# Single mutations in a minibinder against NADH-quinone oxidoreductase chain 5

The target was NADH-quinone oxidoreductase chain 5 from Bacteroidota, or possibly one domain of it.

Target sequence: MEKEQLAQILAELVPGLEINSSKEILEVKAASNTWHELAGKLASDPRLQFNYLHNLYGVDWQTYFTVIAYLDSTILGYSLIVRTEVADHDNPSLDTISDIWITANFQEREIYDLLGISFSNHPDLRRLFLEDGWGFPLRKDYKDDINFIER

Starting minibinder: MREELESILSHFKNIKDDALRKYNNMKIHSLVTNIDLMRSEIVDDEDADESDVDYLEKITRTVQKIIKMLQ

In silico complex, binder last:
Amino acid sequence: MEKEQLAQILAELVPGLEINSSKEILEVKAASNTWHELAGKLASDPRLQFNYLHNLYGVDWQTYFTVIAYLDSTILGYSLIVRTEVADHDNPSLDTISDIWITANFQEREIYDLLGISFSNHPDLRRLFLEDGWGFPLRKDYKDDINFIER
Amino acid sequence: MREELESILSHFKNIKDDALRKYNNMKIHSLVTNIDLMRSEIVDDEDADESDVDYLEKITRTVQKIIKMLQ
């Protein structure tokens, strides 16, 4: 019931949004060039008020990436998974959502550091864990060079 | 007077060291949580094959190296 209500609101608010209700938590997939606009609507629309970002993470599918946000509206009791595909695997980029949810700041730096996805307009985009020269070791095509770990 | 100044500076250094440890623990918690989600996406994929097993093992080794570097 709540999931179906949420799906109806999203379909009205964002015509053409891909909505998957087959799992326990509603999932939507957005075109990457609408990622920030959708995030703004999710946070500010009075019927939604997604005010809490739990997790923001990336997956490397070899030729493209998926970036995934797990959101709660603690006010209205909704949960939502938002996915987008970043098609340019060589120069991947996505707009930051750290201006909407402050906890995205560190998680975008984690994704940047380990997968090499850039986040446009991020206020301080830099590596979080690794030093320069490591490359992006969570990429699927990354060669695990034993030389960067000597015992 | 000098001993008092040195004690104040040492106390502040301890505050900074404690803050760094908490910051690193927060980063490790975020990393492990998000890596578990990343791995679940790979495992649940309908097209998963033997190359994904190698990839999942590489992810584990990489995360272990990062955690060791922060400790």

All structures and outcomes were computed, with each mutation judged by comparing predicted interfaces rather than by measurement.

## 1. Thr33Ile

Thr33Ile, in binder helix 2, left predicted binding essentially unchanged. Threonine only grazed target Asn55, and so did isoleucine. Exchanging a hydroxyl for more hydrocarbon created no real packing, and the starting design remained the parent sequence.

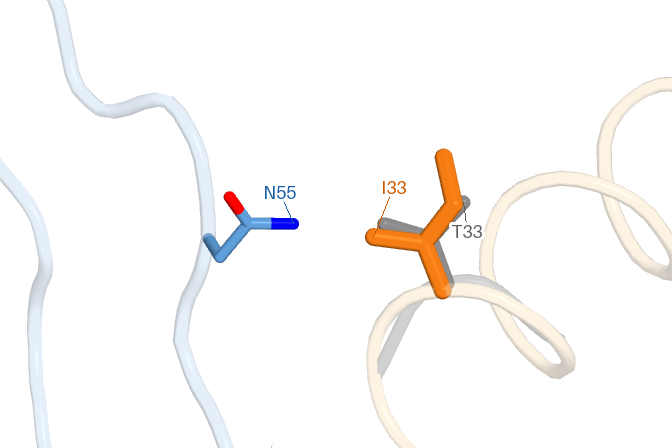
Thr33Ile beside target Asn55, with the old side chain in gray, the new one in orange and target residues in blue. The close-ups each come from a single predicted structure, whose polar contacts are dashed; the text counts only contacts that most of the models share.

## 2. Tyr23Phe

The Tyr23Phe mutant was neither a better nor a poorer predicted binder. In this binder loop, either ring rested against target Phe106, suggesting that the tyrosine hydroxyl contributed little. The parent kept tyrosine.

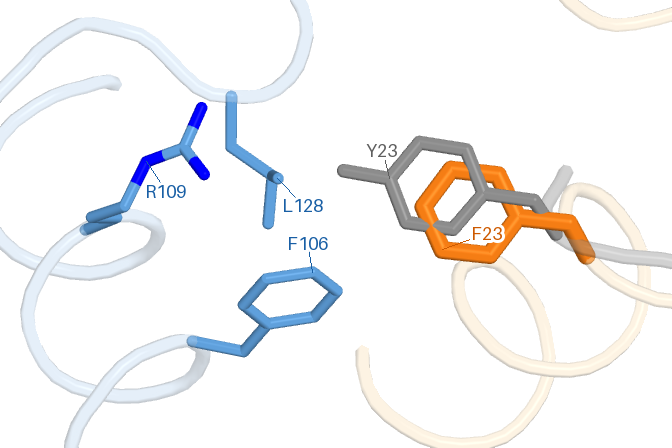
Tyr23Phe with target Phe106, Arg109 and Leu128.

## 3. Met26Ile

Met26Ile gave a better predicted binder and became the parent sequence. Methionine, in helix 2, had made no consistent contact with the target, whereas isoleucine lay against target Phe106. A branched, less flexible side chain may have settled more readily beside that ring. The improvement came even though binder Lys58 lost a hydrogen bond to the backbone of target Lys140.

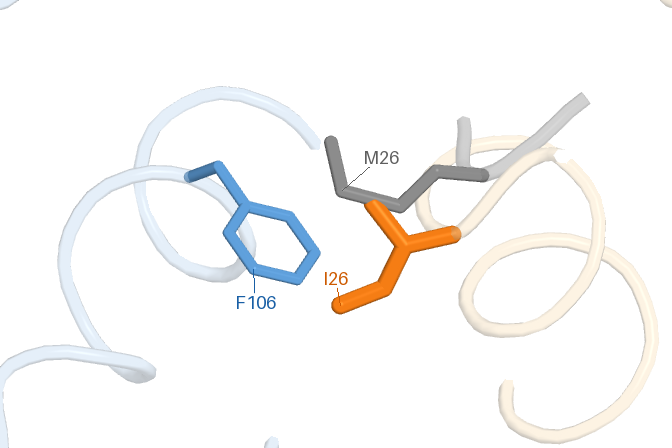
Met26Ile beside target Phe106.

## 4. Leu37Tyr

Leu37Tyr made the design a poorer predicted binder and was discarded. Leucine, in helix 2, sat against Asn55 and Tyr57 on a target strand. Tyrosine kept these contacts and reached target Tyr70, while binder Glu41 and Met69 gained packing elsewhere. The added contacts did not explain the decline, although the large, rigid ring may have fitted less comfortably than leucine.

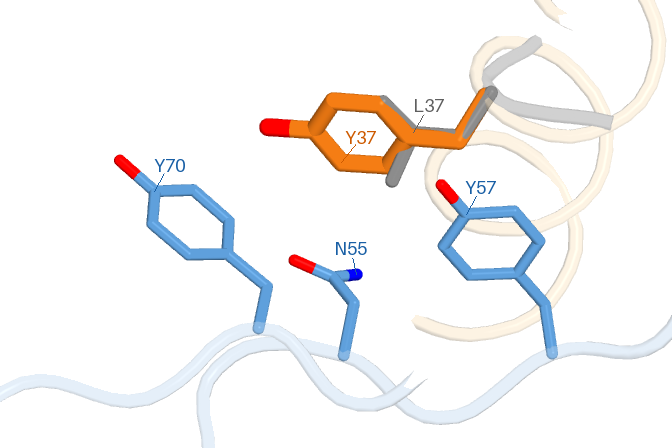
Leu37Tyr with target Asn55, Tyr57 and Tyr70.

## 5. Ser10Glu

Ser10Glu was a neutral mutation in the predictions and was not retained. Neither residue engaged the target from this position in helix 1, so the new negative charge had no partner across the interface.

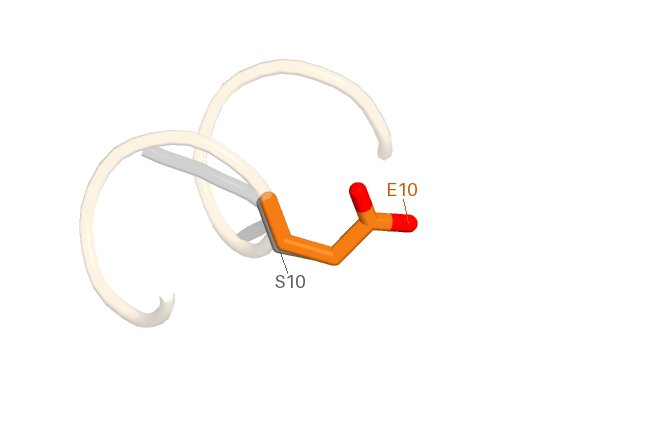
Ser10Glu, with no target residue close enough to be drawn.

## 6. Ile66Trp

With Ile66Trp, predicted binding stayed level and the parent was kept. Isoleucine, in helix 3, met a hydrophobic patch formed by target Leu114, Phe129 and Leu130. Tryptophan retained the leucines but exchanged Phe129 for Trp134 and Pro137.

Elsewhere, binder Ser30 gained a hydrogen bond to target Glu110, and binder Ile35 and Glu41 gained packing. However, binder Thr62 lost its packing and Lys58 its hydrogen bond to the backbone of target Arg139. The bulky ring apparently redistributed contacts without net benefit.

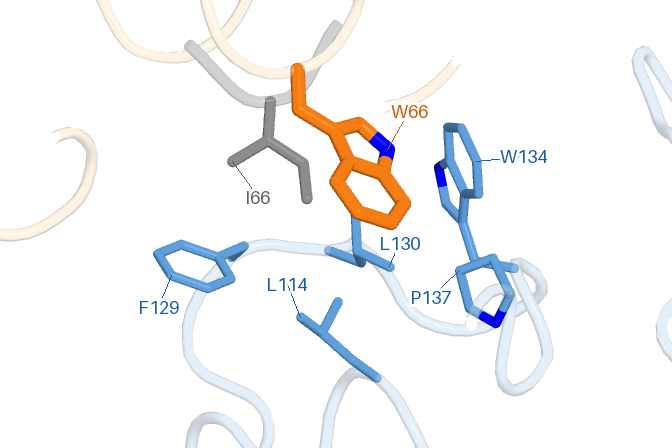
Ile66Trp among target Leu114, Phe129, Leu130, Trp134 and Pro137.

## 7. Leu31Lys

The Leu31Lys mutant was a far poorer predicted binder and was rejected. Leucine, in helix 2, had leaned against target Phe129 while its backbone hydrogen-bonded to target Glu110. Lysine maintained neither interaction, and the binder shifted on the target.

Binder Ile26 also came away from target Phe106, and binder Lys27 from target Leu128 and Phe129. Gains at binder Glu41 and Lys58 did not compensate. Burying a charge beside a hydrophobic surface is costly, which probably displaced this part of the helix.

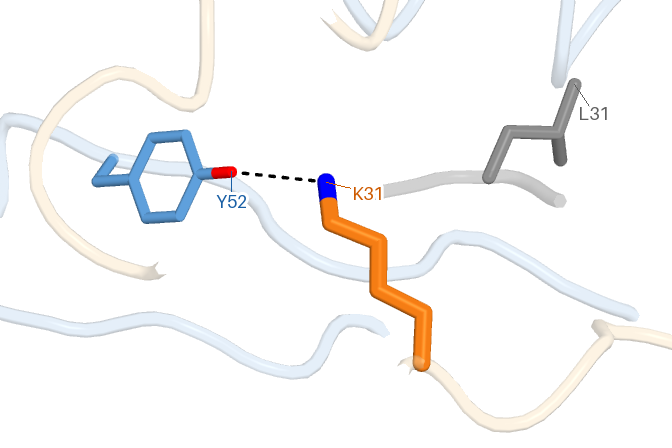
Leu31Lys near target Tyr52, with the old binder laid onto the new pose.

## 8. Tyr55Thr

Tyr55Thr yielded a poorer predicted binder, so tyrosine stayed. From helix 3, tyrosine had lain against target Leu138 and Lys140 and hydrogen-bonded to the Leu138 backbone. Threonine merely brushed Lys140. Although it also carries a hydroxyl, it was presumably too short to replace either the bond or the ring's broad contact with this target loop.

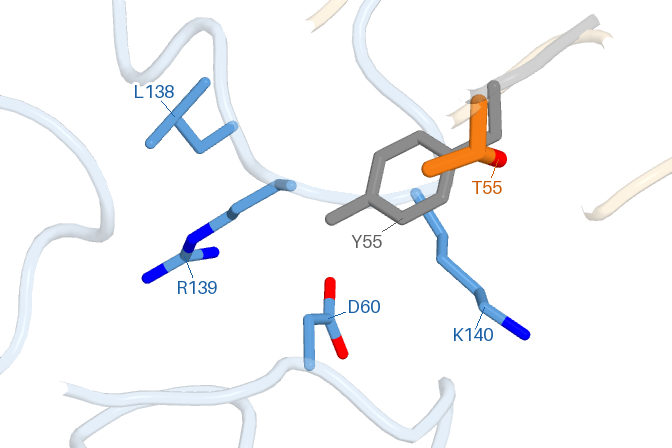
Tyr55Thr with target Asp60, Leu138, Arg139 and Lys140.

## 9. Ile26Pro

Ile26Pro produced a comparable predicted binder and was not adopted. Proline made only glancing contact with target Phe106. Binder Ile42 gained contact with target Trp61, while binder Lys58 lost its bond to the target Arg139 backbone and binder Thr62 parted from target Leu138.

Because proline matched isoleucine, close packing against Phe106 was probably not the whole reason for the earlier gain. Both residues are more compact and less flexible than methionine, which may have mattered too.

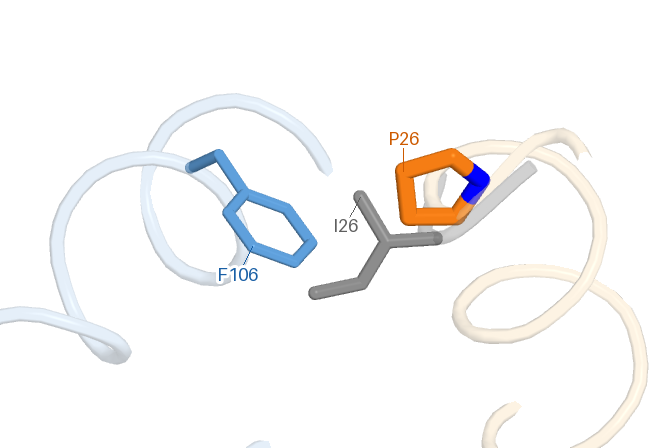
Ile26Pro beside target Phe106.

## 10. Lys58Arg

A better predicted binder came from Lys58Arg, which joined Met26Ile in the parent sequence. Lysine, in helix 3, had hydrogen-bonded to the backbone of target Arg139 and Tyr142. Arginine bonded to the backbone of Pro137 and Arg139 and lay against Tyr142 and Asp144. Its flat guanidinium group offers several hydrogen-bond donors and a surface for packing, which plausibly suited this loop.

Binder Ser30 also gained a hydrogen bond to target Glu110, and binder Ile35 and Ile42 met target Leu138 and Trp61, respectively. Binder Thr62 lost contact with Leu138.

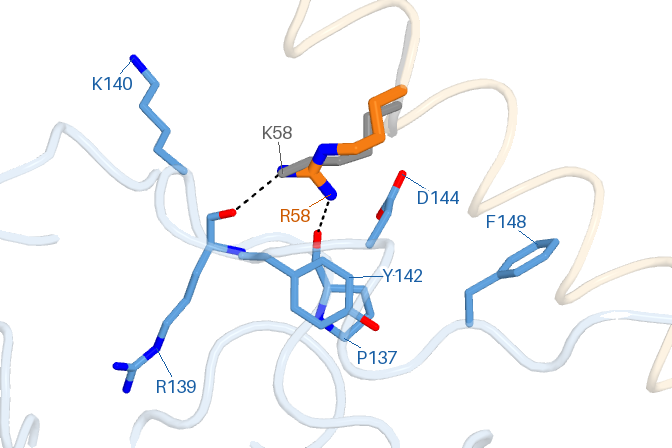
Lys58Arg with target Pro137, Arg139, Lys140, Tyr142, Asp144 and Phe148.

## 11. Leu37Thr

Leu37Thr was a poorer predicted binder than the new parent and was dropped. Threonine still reached target Tyr57 but gave up leucine's contact with target Asn55. Binder Glu41 exchanged packing against target Ile68 for Tyr57, and binder Leu31 gained packing against target Glu110. With both a larger and a smaller polar replacement faring worse, the site appeared to prefer a medium-sized aliphatic side chain.

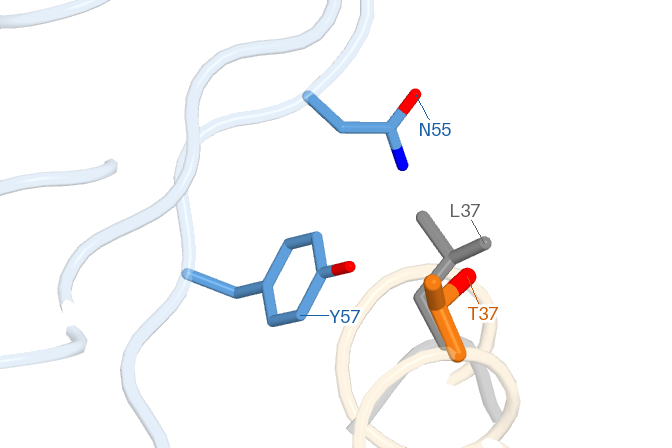
Leu37Thr with target Asn55 and Tyr57.

## 12. Thr62Ile

Thr62Ile brought no clear change in predicted binding, and the parent stood. Threonine, in helix 3, contacted target Pro137, and isoleucine added Leu138 and Ile149. Nearby, binder Arg58 reached Ile149, binder Arg61 formed a salt bridge with target Glu150, and binder Lys65 bonded to the backbone of target Arg151.

These gains may have been offset by losses between binder Ser30 and target Glu110, binder Arg58 and target Asp144, and binder Met69 and target Trp134.

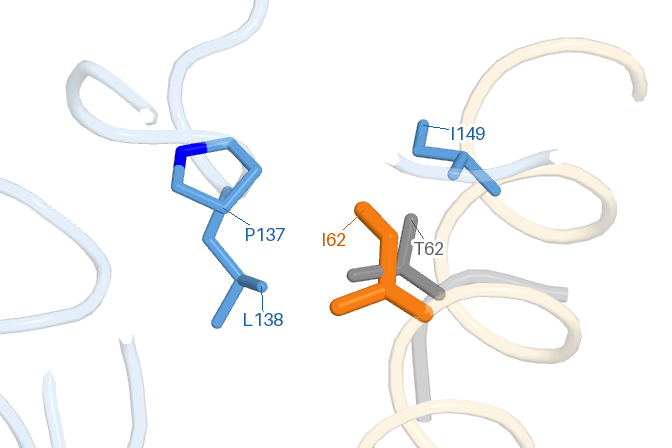
Thr62Ile with target Pro137, Leu138 and Ile149.

## 13. Arg61Lys

The Arg61Lys mutant matched the parent as a predicted binder and was not carried forward. This helix 3 arginine had formed a salt bridge with target Asp144 in the starting design, but had no lasting partner in the current parent. Lysine preserved the charge and likewise found none.

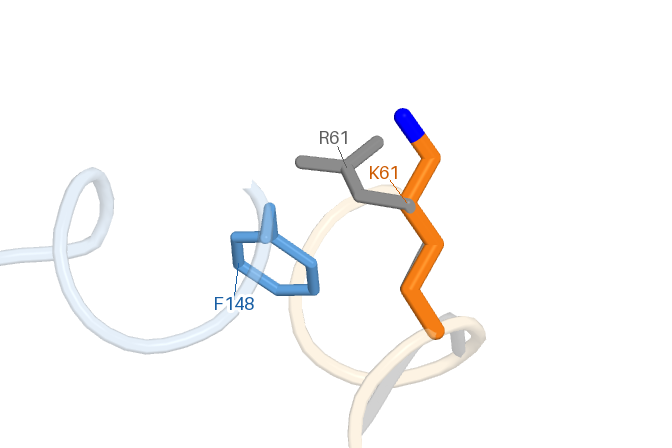
Arg61Lys near target Phe148.

## 14. Met69Leu

Predicted binding was about the same after Met69Leu, so methionine remained. Near the end of helix 3, it rested on target Trp134, whereas the shorter leucine only skimmed Trp134 and Leu130. Binder Ser30 also lost its hydrogen bond to target Glu110. Neither contact appeared essential in this mutant.

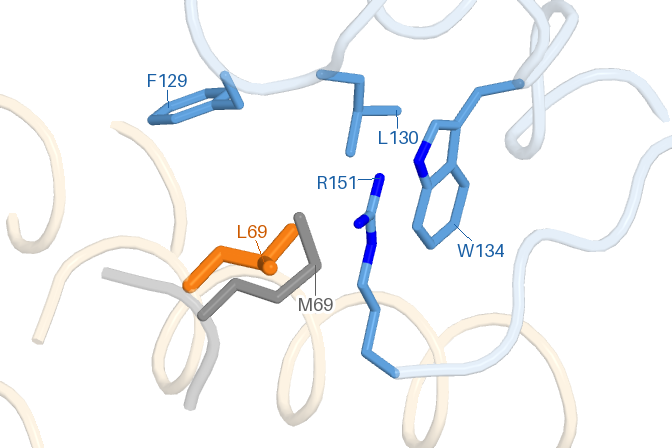
Met69Leu with target Phe129, Leu130, Trp134 and Arg151.

## 15. Asp45Ser

Asp45Ser resulted in a poorer predicted binder and was set aside. In the loop between helices 2 and 3, both residues lay against target Trp61, so the contacts did not account for the difference. Aspartate's charge or its influence on loop shape may have mattered.

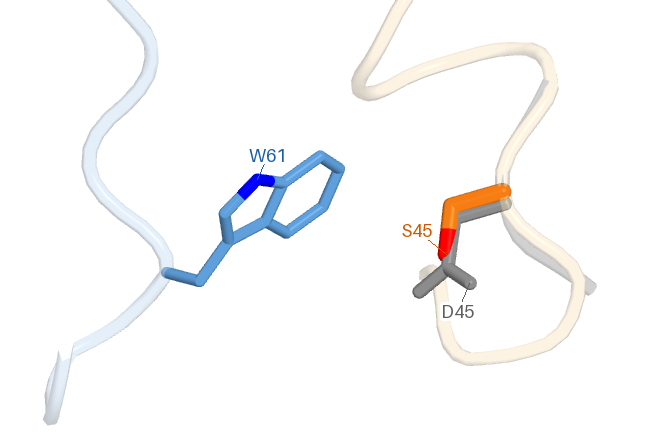
Asp45Ser beside target Trp61.

## 16. Thr33Ile

Thr33Ile, now added to the parent containing Ile26 and Arg58, gave a poorer predicted binder and was rejected. As before, either residue only grazed target Asn55. This time, however, binder Ile26 and Ser30 lost contact with target Phe106, and Ser30 lost its hydrogen bond to target Glu110, although binder Leu31 gained packing there. The effect was probably indirect, and a mutation that was neutral in one background proved unfavorable in another.

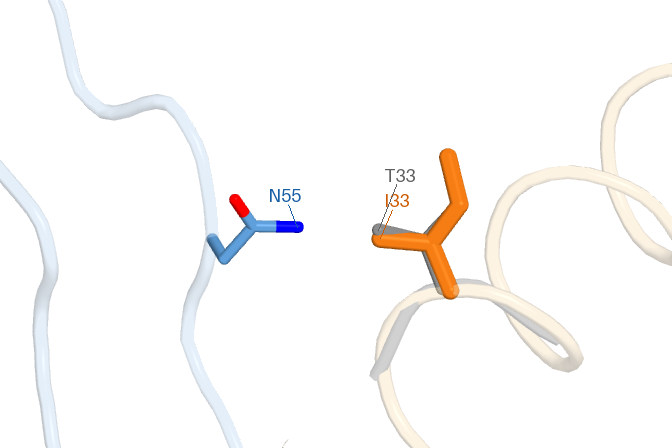
Thr33Ile beside target Asn55.

## The final design

The best design combined Met26Ile + Lys58Arg. It was a better predicted binder than the starting sequence, and its interface was modelled with confidence.

Final minibinder: MREELESILSHFKNIKDDALRKYNNIKIHSLVTNIDLMRSEIVDDEDADESDVDYLERITRTVQKIIKMLQ

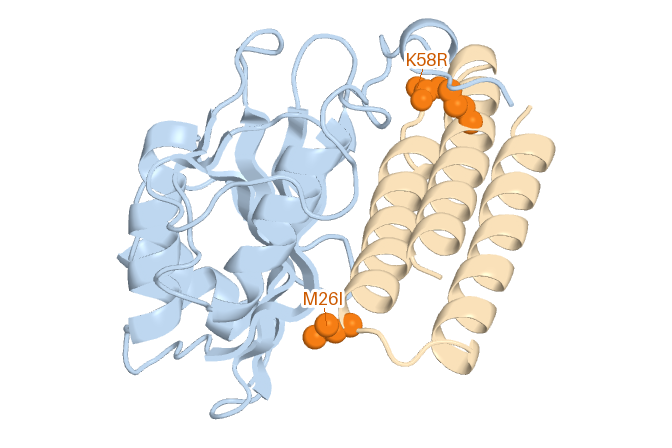
The final complex, with the target in pale blue, the binder in pale orange and the side chains that differ from the start as orange spheres.

## What the predictions favored

Binder helices 2 and 3 carried most of the interface. In helix 2, the predictions favored a compact nonpolar residue at position 26 near target Phe106, leucine at 31 against target Phe129, and leucine at 37 against target Asn55 and Tyr57. In helix 3, they favored Tyr55 and Arg58, long side chains able both to pack against the target's Pro137–Tyr142 loop and to hydrogen-bond to its backbone. Position 66 accepted either isoleucine or tryptophan against the hydrophobic patch around target Leu130.

Other polar contacts were present in both the starting and final models but were never tested by mutation. Binder Asn34 bonded to target Asn55, Leu56, Gln107 and Glu110, while binder Glu41 and Asp52 formed salt bridges with target Arg83 and Lys140, respectively.

Above all, the predictions disfavored lysine at binder position 31. They also argued against tyrosine or threonine at 37, a short side chain at 55, serine in place of Asp45 and, in the final background, isoleucine at 33. Extra contacts alone, as at positions 37 and 62, did not make a better predicted binder.